A tyrosine in a loop, followed directly by an aspartate, a proline and a run of phenylalanines, was the landmark of this site on a peptidase S24/S26A/S26B/S26C domain-containing protein from Bacillota. The binder was a nanobody, numbered here sequentially rather than by an antibody scheme. All structures and binding effects described were computed, not measured.

Target sequence: MTAIENIIDYEEISQEQARTGEFYGLQIKGDSMEPRITEGDVVIVRKQETVENGEIAVILINGDDATVKKFYKTDAGIKLVSTNPTYDPFFFTPDEVNTLPVSVIGKVVELRAKF

Starting nanobody: QVQLVESGGGLVQAGDSLRLACAASGITLILQAMGWFRQAPGKEREYIARISIQSGRTYYADSVKGRYTISRDNAKNTAYLQMNSLKPEDTANYYCAASLPGDAGPKERFWSYWGQGTQVTVSS

A model of the two together, with the target as the first chain:
Amino acid sequence: MTAIENIIDYEEISQEQARTGEFYGLQIKGDSMEPRITEGDVVIVRKQETVENGEIAVILINGDDATVKKFYKTDAGIKLVSTNPTYDPFFFTPDEVNTLPVSVIGKVVELRAKF
Amino acid sequence: QVQLVESGGGLVQAGDSLRLACAASGITLILQAMGWFRQAPGKEREYIARISIQSGRTYYADSVKGRYTISRDNAKNTAYLQMNSLKPEDTANYYCAASLPGDAGPKERFWSYWGQGTQVTVSS
Repeated sequence: MTAIENIIDYEEISQEQARTGEFYGLQIKGDSMEPRITEGDVVIVRKQETVENGEIAVILINGDDATVKKFYKTDAGIKLVSTNPTYDPFFFTPDEVNTLPVSVIGKVVELRAKF
Repeated sequence: QVQLVESGGGLVQAGDSLRLACAASGITLILQAMGWFRQAPGKEREYIARISIQSGRTYYADSVKGRYTISRDNAKNTAYLQMNSLKPEDTANYYCAASLPGDAGPKERFWSYWGQGTQVTVSS
């Protein structure tokens, strides 16, 4: 993970949440999801290979690099959207999605902000 | 996975112009932005400018605004830094950098790939 470090440390999750699947924590690096998610925050991610459009996902690019973005998939490919307005959307064509590849590896379900 | 090679540095006189180039190779379609930093001896690396690869939108540090222009040739995967009205305080090693989607701020830790640098020396 070059842009986002995986958090291996145990994080407490509710019994209700644990029943819904496998989860992991990620510590956020960078400012692209500001203002709501800031550098150093921990997000709780449900391990899954799909998300609905507009959801915040962990996206693995070329098998090596992960990023956290709002995710949109259409016939034109994938659009990754930062919530920080100084960042433009980033697009992958369907061919790029298949050949790199570009894949969803989880859905962000909880933010544990640090103050 | 991405290699960056800077060129165009050298020795120039105060008031001169100079154009730096940064050629990117490898898996460049994953890059969100290319940018420039500089480092004078004994100083921390200073953010200069960036260009968003897909949109072409540019951003500049206040210290160089109006004197430097960043641009990109998409066909060559090359970013350029046009530096005008150079001053002795612009003397530094200039580094090209590239970022992955979502990371491209003024801090060097936001950038995933770096060139080896090209020296610019401005004599008075």

In the starting model, CDR1 lay against the target's Ile61, Phe90, Glu96 and Leu100, while CDR2 met its stretch from Pro85 to Phe91. CDR3 ran past the landmark, Tyr87, toward the target's Gly30, Asp31 and Glu39. Each step made replacements in the best design so far.

## Step 1: Positions 29 and 102

Changing leucine 29 to tyrosine and glycine 102 to phenylalanine ranked far lower than the start. Leu29 in CDR1 had rested against the target's Glu96 and Leu100, and the backbone of Gly102 in CDR3 had hydrogen-bonded to its Ser32. The variant could not be placed reliably, and either new ring may have been too bulky.

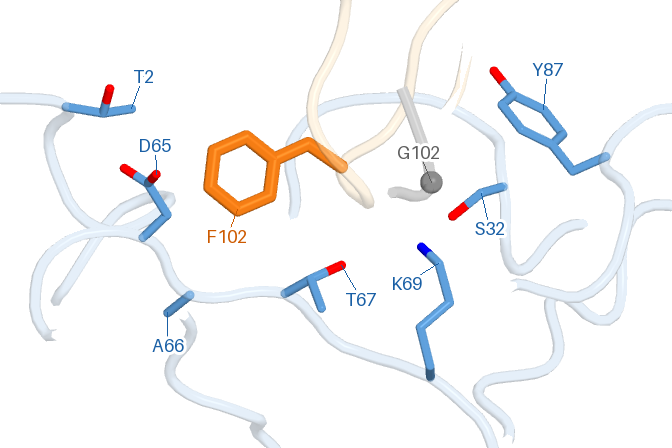
Glycine 102 to phenylalanine near the target's Ser32, Thr67 and Tyr87, with the old residue gray, the new one orange and the target blue. These views use one predicted model apiece and draw its polar contacts as dashes; only those that persist from model to model count as bonds in the text.

## Step 2: Position 109

With arginine 109 to histidine, predicted affinity was higher, and the replacement was kept. This CDR3 arginine had formed a salt bridge with the target's Glu39. Histidine hydrogen-bonded to that glutamate and nestled against both it and the target's Lys29, a closer fit that perhaps repaid the lost charge.

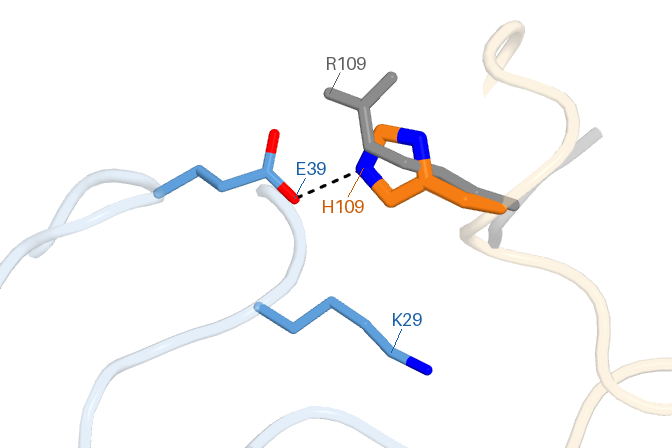
Arginine 109 to histidine, with the target's Lys29 and Glu39.

## Step 3: Positions 103 and 110

Aspartate 103 to tyrosine with phenylalanine 110 to tryptophan raised computed binding, and both were carried forward. Asp103 had hydrogen-bonded to the backbone of the target's Asp31 and Ser32, but at the price of holding like charges together. Tyrosine removed that repulsion, lay against the target's Lys29 and Thr67, and bonded to its Ala66 backbone.

Trp110 kept the phenylalanine's contacts with the target's Gly30 and Asp31, reached Lys29 and Glu39, and hydrogen-bonded to the latter, as an indole NH can. The binder's His109 lost its snug fit there. Either replacement could have supplied the gain.

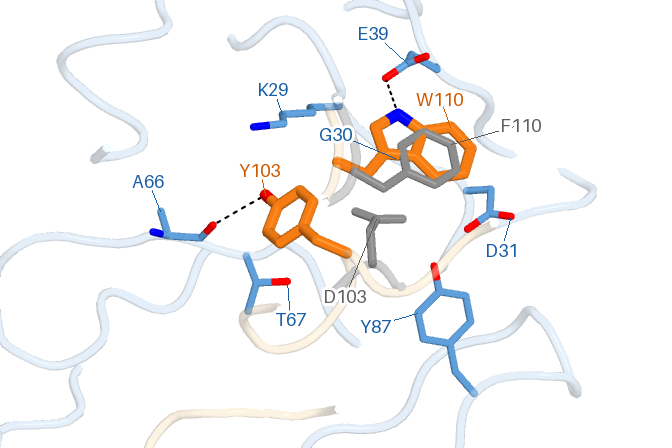
Aspartate 103 to tyrosine and phenylalanine 110 to tryptophan, with the target's Lys29, Gly30, Asp31, Glu39 and Ala66.

## Step 4: Position 102

Glycine 102 to asparagine ranked far lower and gave no dependable model of the complex. The glycine had only grazed its target neighbours, among them Ser32, Thr67, Lys69 and Tyr87. Probably this enclosed spot had no room for a side chain, or the loop needed glycine's backbone freedom.

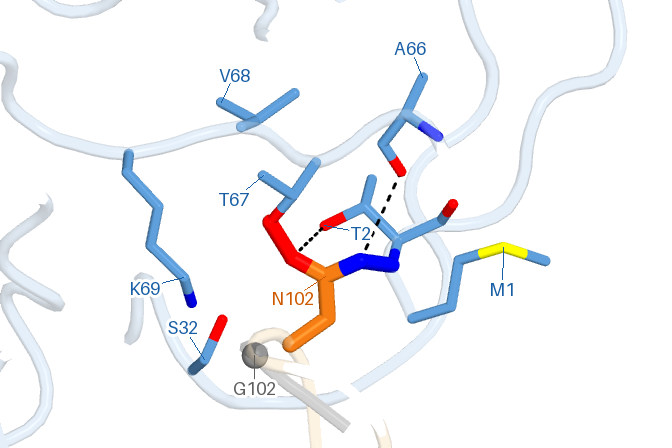
Glycine 102 to asparagine, with the target's Ser32, Thr67 and Lys69.

## Step 5: Positions 55 and 100

Serine 55 to asparagine and leucine 100 to valine were together expected to reduce affinity. In CDR2, Asn55 kept the serine's hydrogen bond to the target's Asp88 but fitted less closely. In CDR3, Val100 still met the target's Asp65 and added Ile61. The binder's Arg50 and Gln54 lost hydrogen bonds to the target backbone, so a disturbed CDR2 may have been the cost.

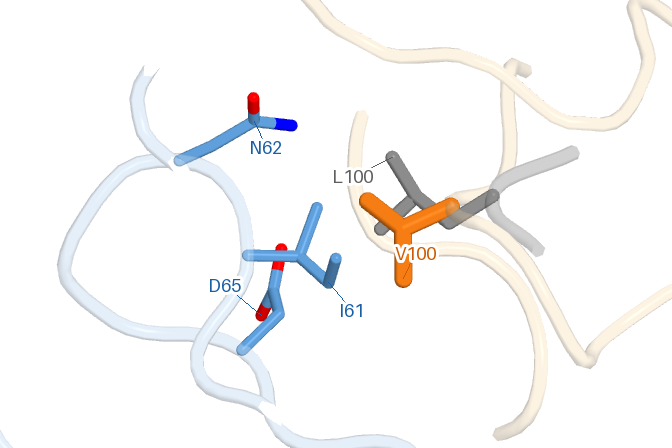
Leucine 100 to valine, with the target's Ile61, Asn62 and Asp65.

## Step 6: Positions 100 and 103

Computed binding went down with leucine 100 to tryptophan and tyrosine 103 to phenylalanine. Trp100 spread beyond the target's Asp65 to Ala3 and Ile61. Phe103 stayed against the target's Lys29 but, lacking a hydroxyl, made no bond to Ala66. That loss may have mattered, though the tryptophan's bulk was also a candidate.

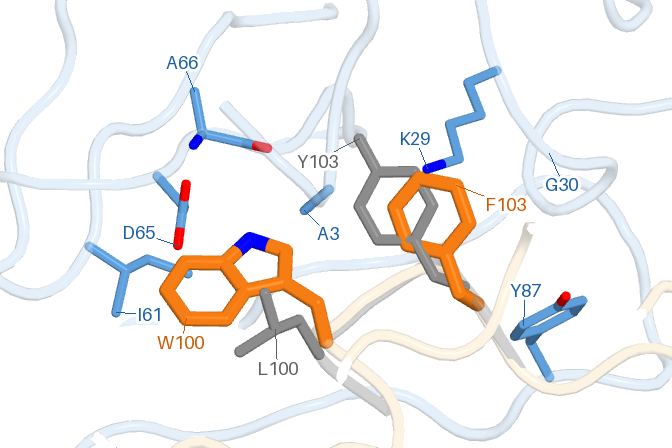
Leucine 100 to tryptophan and tyrosine 103 to phenylalanine, with the target's Ala3, Lys29, Asp65 and Ala66.

## Step 7: Positions 30 and 105

Isoleucine 30 to valine plus glycine 105 to proline ranked far lower, without a trustworthy binding geometry. Ile30 in CDR1 had covered the target's hydrophobic Ile61 and Leu100, and the Gly105 backbone in CDR3 had hydrogen-bonded to its Tyr87. Valine trims only one carbon, whereas proline removes the backbone NH and stiffens the loop, making it the likelier but unproven cause.

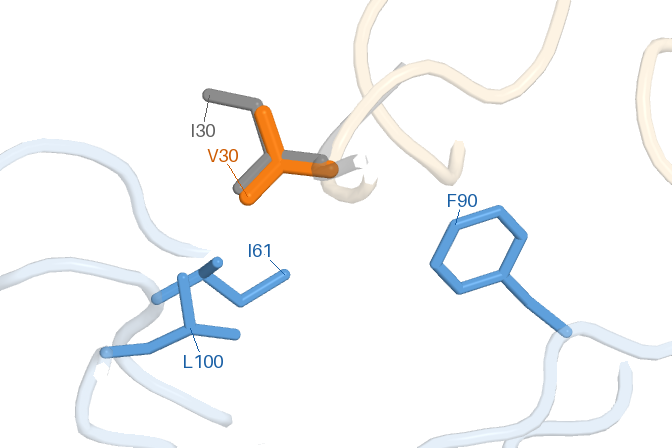
Isoleucine 30 to valine, with the target's Ile61, Phe90 and Leu100.

## Step 8: Positions 57 and 100

For arginine 57 to tryptophan with leucine 100 to aspartate, predicted affinity was far lower and the nanobody's placement uncertain. Arg57 in CDR2 had made a salt bridge to the target's Asp88 and a hydrogen bond to its Pro85 backbone. Tryptophan could not supply the charge, and Asp100 would have set an acid beside the target's Asp65.

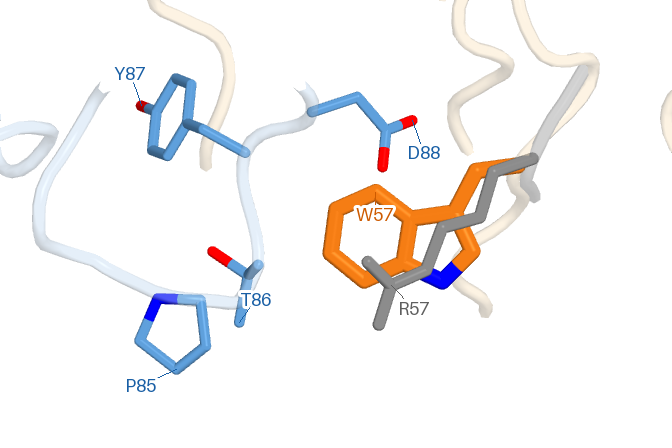
Arginine 57 to tryptophan, overlaid on the earlier pose, with the target's Pro85 and Asp88.

## Step 9: Positions 29 and 55

Leucine 29 to alanine and serine 55 to isoleucine sent computed binding sharply down. Ala29 gave up the target's Glu96 and Leu100 for Asn62, and the binder's Ile30 picked up new contacts, suggesting that CDR1 had shifted. Ile55 lay against the target's Asp88 and Pro89 but could not hydrogen-bond to the carboxylate as serine had.

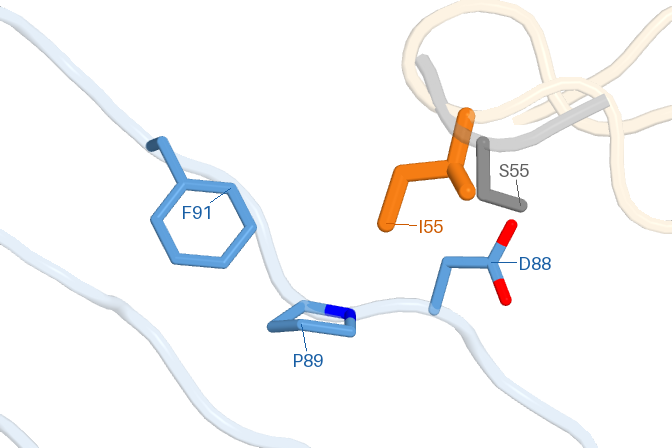
Serine 55 to isoleucine, with the target's Asp88, Pro89 and Phe91.

## Step 10: Positions 31 and 107

The pairing of leucine 31 to tyrosine and lysine 107 to arginine ranked lower. Tyr31 in CDR1 merely brushed the target's Phe90, as leucine had, and Arg107 in CDR3 preserved the salt bridge to its Glu39. Some CDR2 contacts rearranged, but nothing clearly explained the decline.

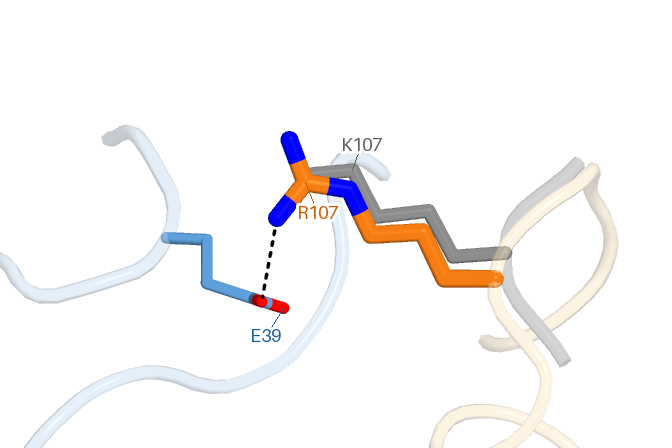
Lysine 107 to arginine, with the target's Glu39.

## Step 11: Position 105

Glycine 105 to serine was expected to reduce affinity greatly. The backbone hydrogen bond to the target's Tyr87 disappeared, and serine only skimmed that residue and Asp31. The binder's Ser55, Arg57 and Tyr103 also lost contacts, as though even a small side chain had unseated the loop.

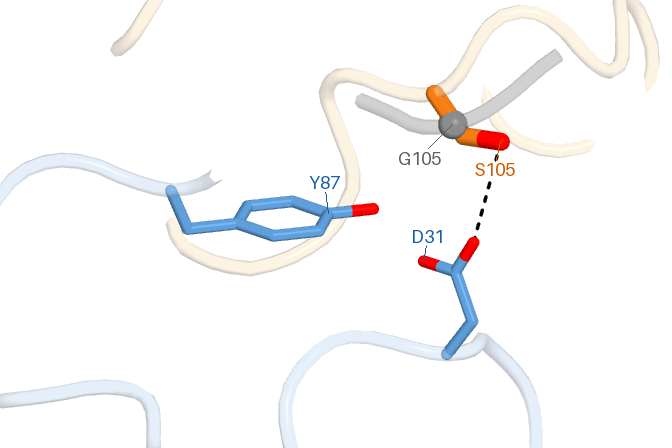
Glycine 105 to serine, with the target's Asp31 and Tyr87.

## Step 12: Position 59

Tyrosine 59 to tryptophan left predicted affinity about the same and was not adopted. This CDR2 tyrosine had leaned on the target's Thr86 and bonded to its backbone, while tryptophan made no lasting contact. The binder's Arg57 took over from Arg50 in bonding to that backbone, so the tyrosine seemed dispensable.

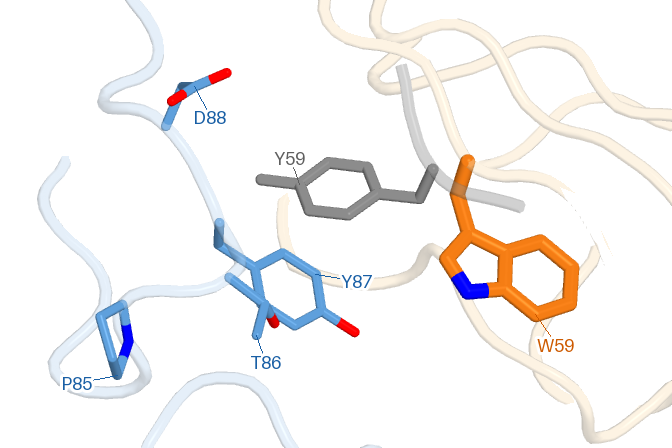
Tyrosine 59 to tryptophan, with the target's Pro85, Thr86 and Tyr87.

## Step 13: Position 31

Leucine 31 to arginine ranked far lower, and no convincing complex emerged. The leucine's faint contact with the target's Phe90 did not account for so large a drop. It may have supported the shape of CDR1, or a charge may have been unwelcome beside that ring.

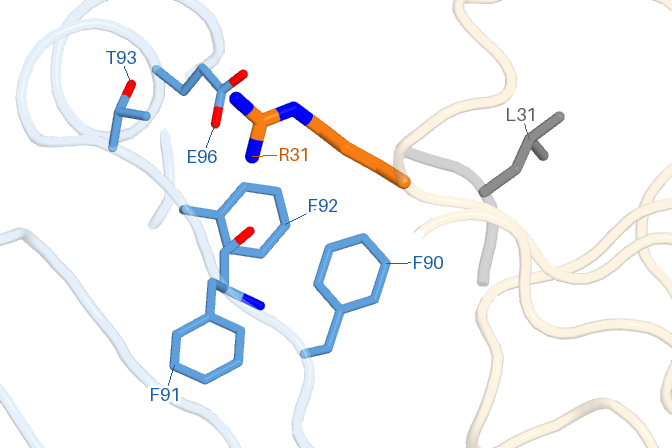
Leucine 31 to arginine, overlaid on the earlier pose, with the target's Phe90, Phe92 and Glu96.

## Step 14: Positions 100 and 109

Leucine 100 to isoleucine with histidine 109 to arginine was expected to enhance affinity, and became the best design so far. Ile100 met the target's Asp65 just as leucine had. Arg109 exchanged histidine's hydrogen bonds to the target's Lys29 and Glu39 for the original salt bridge, and the binder's Tyr103 gained contact with the target's Gly30.

This undid step 2, but in new surroundings. With Trp110 now covering the target's Lys29 and Glu39, charge may have been more useful at position 109 than a ring, although the isoleucine's share was not separated.

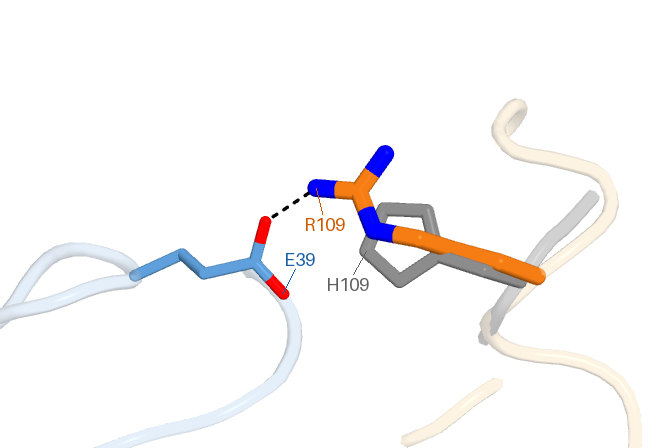
Histidine 109 to arginine, with the target's Glu39.

## Step 15: Positions 54 and 103

Predicted affinity was lower after glutamine 54 to serine and tyrosine 103 to asparagine. Gln54 in CDR2 had stretched along the target's Phe90 and Phe91 and bonded to the latter's backbone, whereas the shorter serine bonded to Asp88. Asn103 hydrogen-bonded to the target's Lys29, Asp31 and Ser32 but let go of Ala66. The new polar bonds apparently did not make up for what the larger side chains had provided.

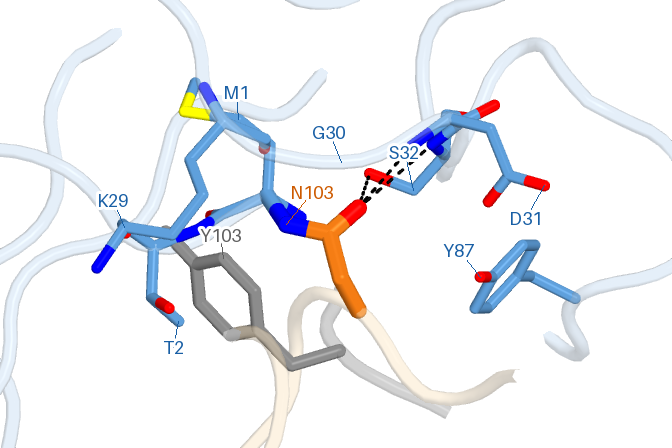
Tyrosine 103 to asparagine, with the target's Lys29, Gly30, Asp31 and Ser32.

## Step 16: Positions 55 and 102

Computed binding fell steeply with serine 55 to leucine and glycine 102 to alanine, and the docking became unreliable. Leucine had no hydroxyl for the target's Asp88, and alanine added a methyl where the glycine backbone had bonded to its Tyr87. Either echoed earlier losses at these positions.

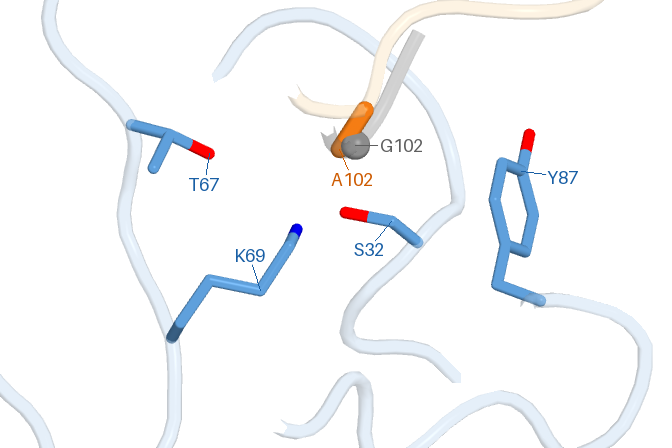
Glycine 102 to alanine, with the target's Ser32, Thr67, Lys69 and Tyr87.

## Step 17: Positions 29 and 54

Leucine 29 to serine together with glutamine 54 to serine ranked far lower. Ser29 left the target's Glu96 and Leu100, scarcely reaching Asp65, and Ser54 again traded the phenylalanines for Asp88. The drop exceeded that of step 15, hinting that Leu29 was an anchor, though it was never replaced alone.

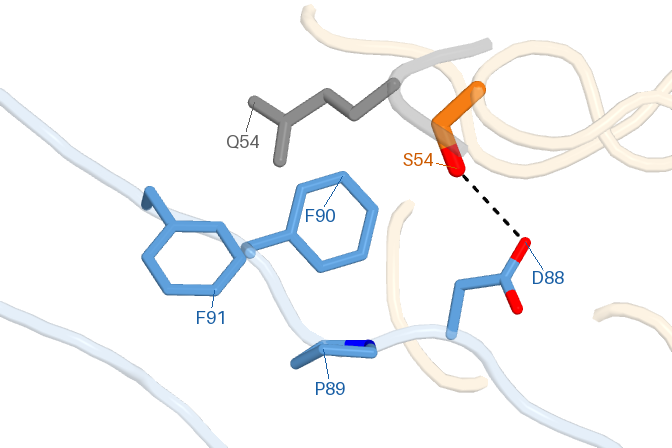
Glutamine 54 to serine, with the target's Asp88, Phe90 and Phe91.

## Step 18: Position 27

With isoleucine 27 to leucine, computed binding was essentially unchanged, so isoleucine stayed. Leucine settled more closely against the target's Asn62 and Leu100, but this contact at the edge of CDR1 evidently added little.

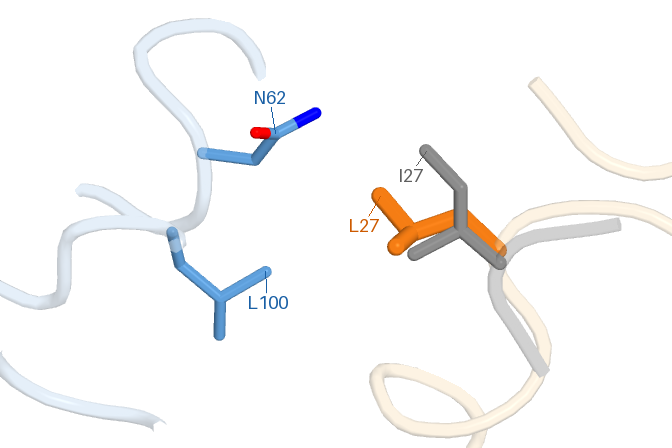
Isoleucine 27 to leucine, with the target's Asn62 and Leu100.

## The design and its site

The best design overall came from step 14. It ranked far higher than the start, with a confidently modelled interface, and differed by leucine 100 to isoleucine, aspartate 103 to tyrosine and phenylalanine 110 to tryptophan.

Final nanobody: QVQLVESGGGLVQAGDSLRLACAASGITLILQAMGWFRQAPGKEREYIARISIQSGRTYYADSVKGRYTISRDNAKNTAYLQMNSLKPEDTANYYCAASIPGYAGPKERWWSYWGQGTQVTVSS

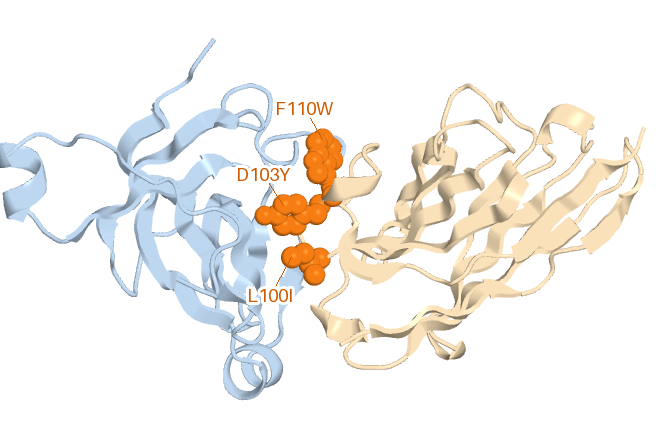
The final complex, target pale blue and binder pale orange, with side chains that differ from the start as orange spheres.

The predictions favored a CDR3 that approached the target's Tyr87 with its backbone, keeping glycine at 102 and 105. Around these they favored isoleucine at 100 and, facing the target's Lys29 to Asp31 and Glu39, tyrosine at 103, tryptophan at 110 and arginine at 109. On evidence from paired replacements, CDR2 did best with Ser55 and Arg57 engaging the target's Asp88 and Gln54 reaching its Phe91, and CDR1 with aliphatic Leu29 and Ile30 against the target's Leu100. Binder positions 27 and 59 tolerated similar residues.

The clearest things to avoid were side chains at 102 or 105 and arginine at 31. Less certainly, the predictions disfavored acids beside the target's Asp31 or Asp65, hydrophobic replacements facing its Asp88, and small residues at binder position 29.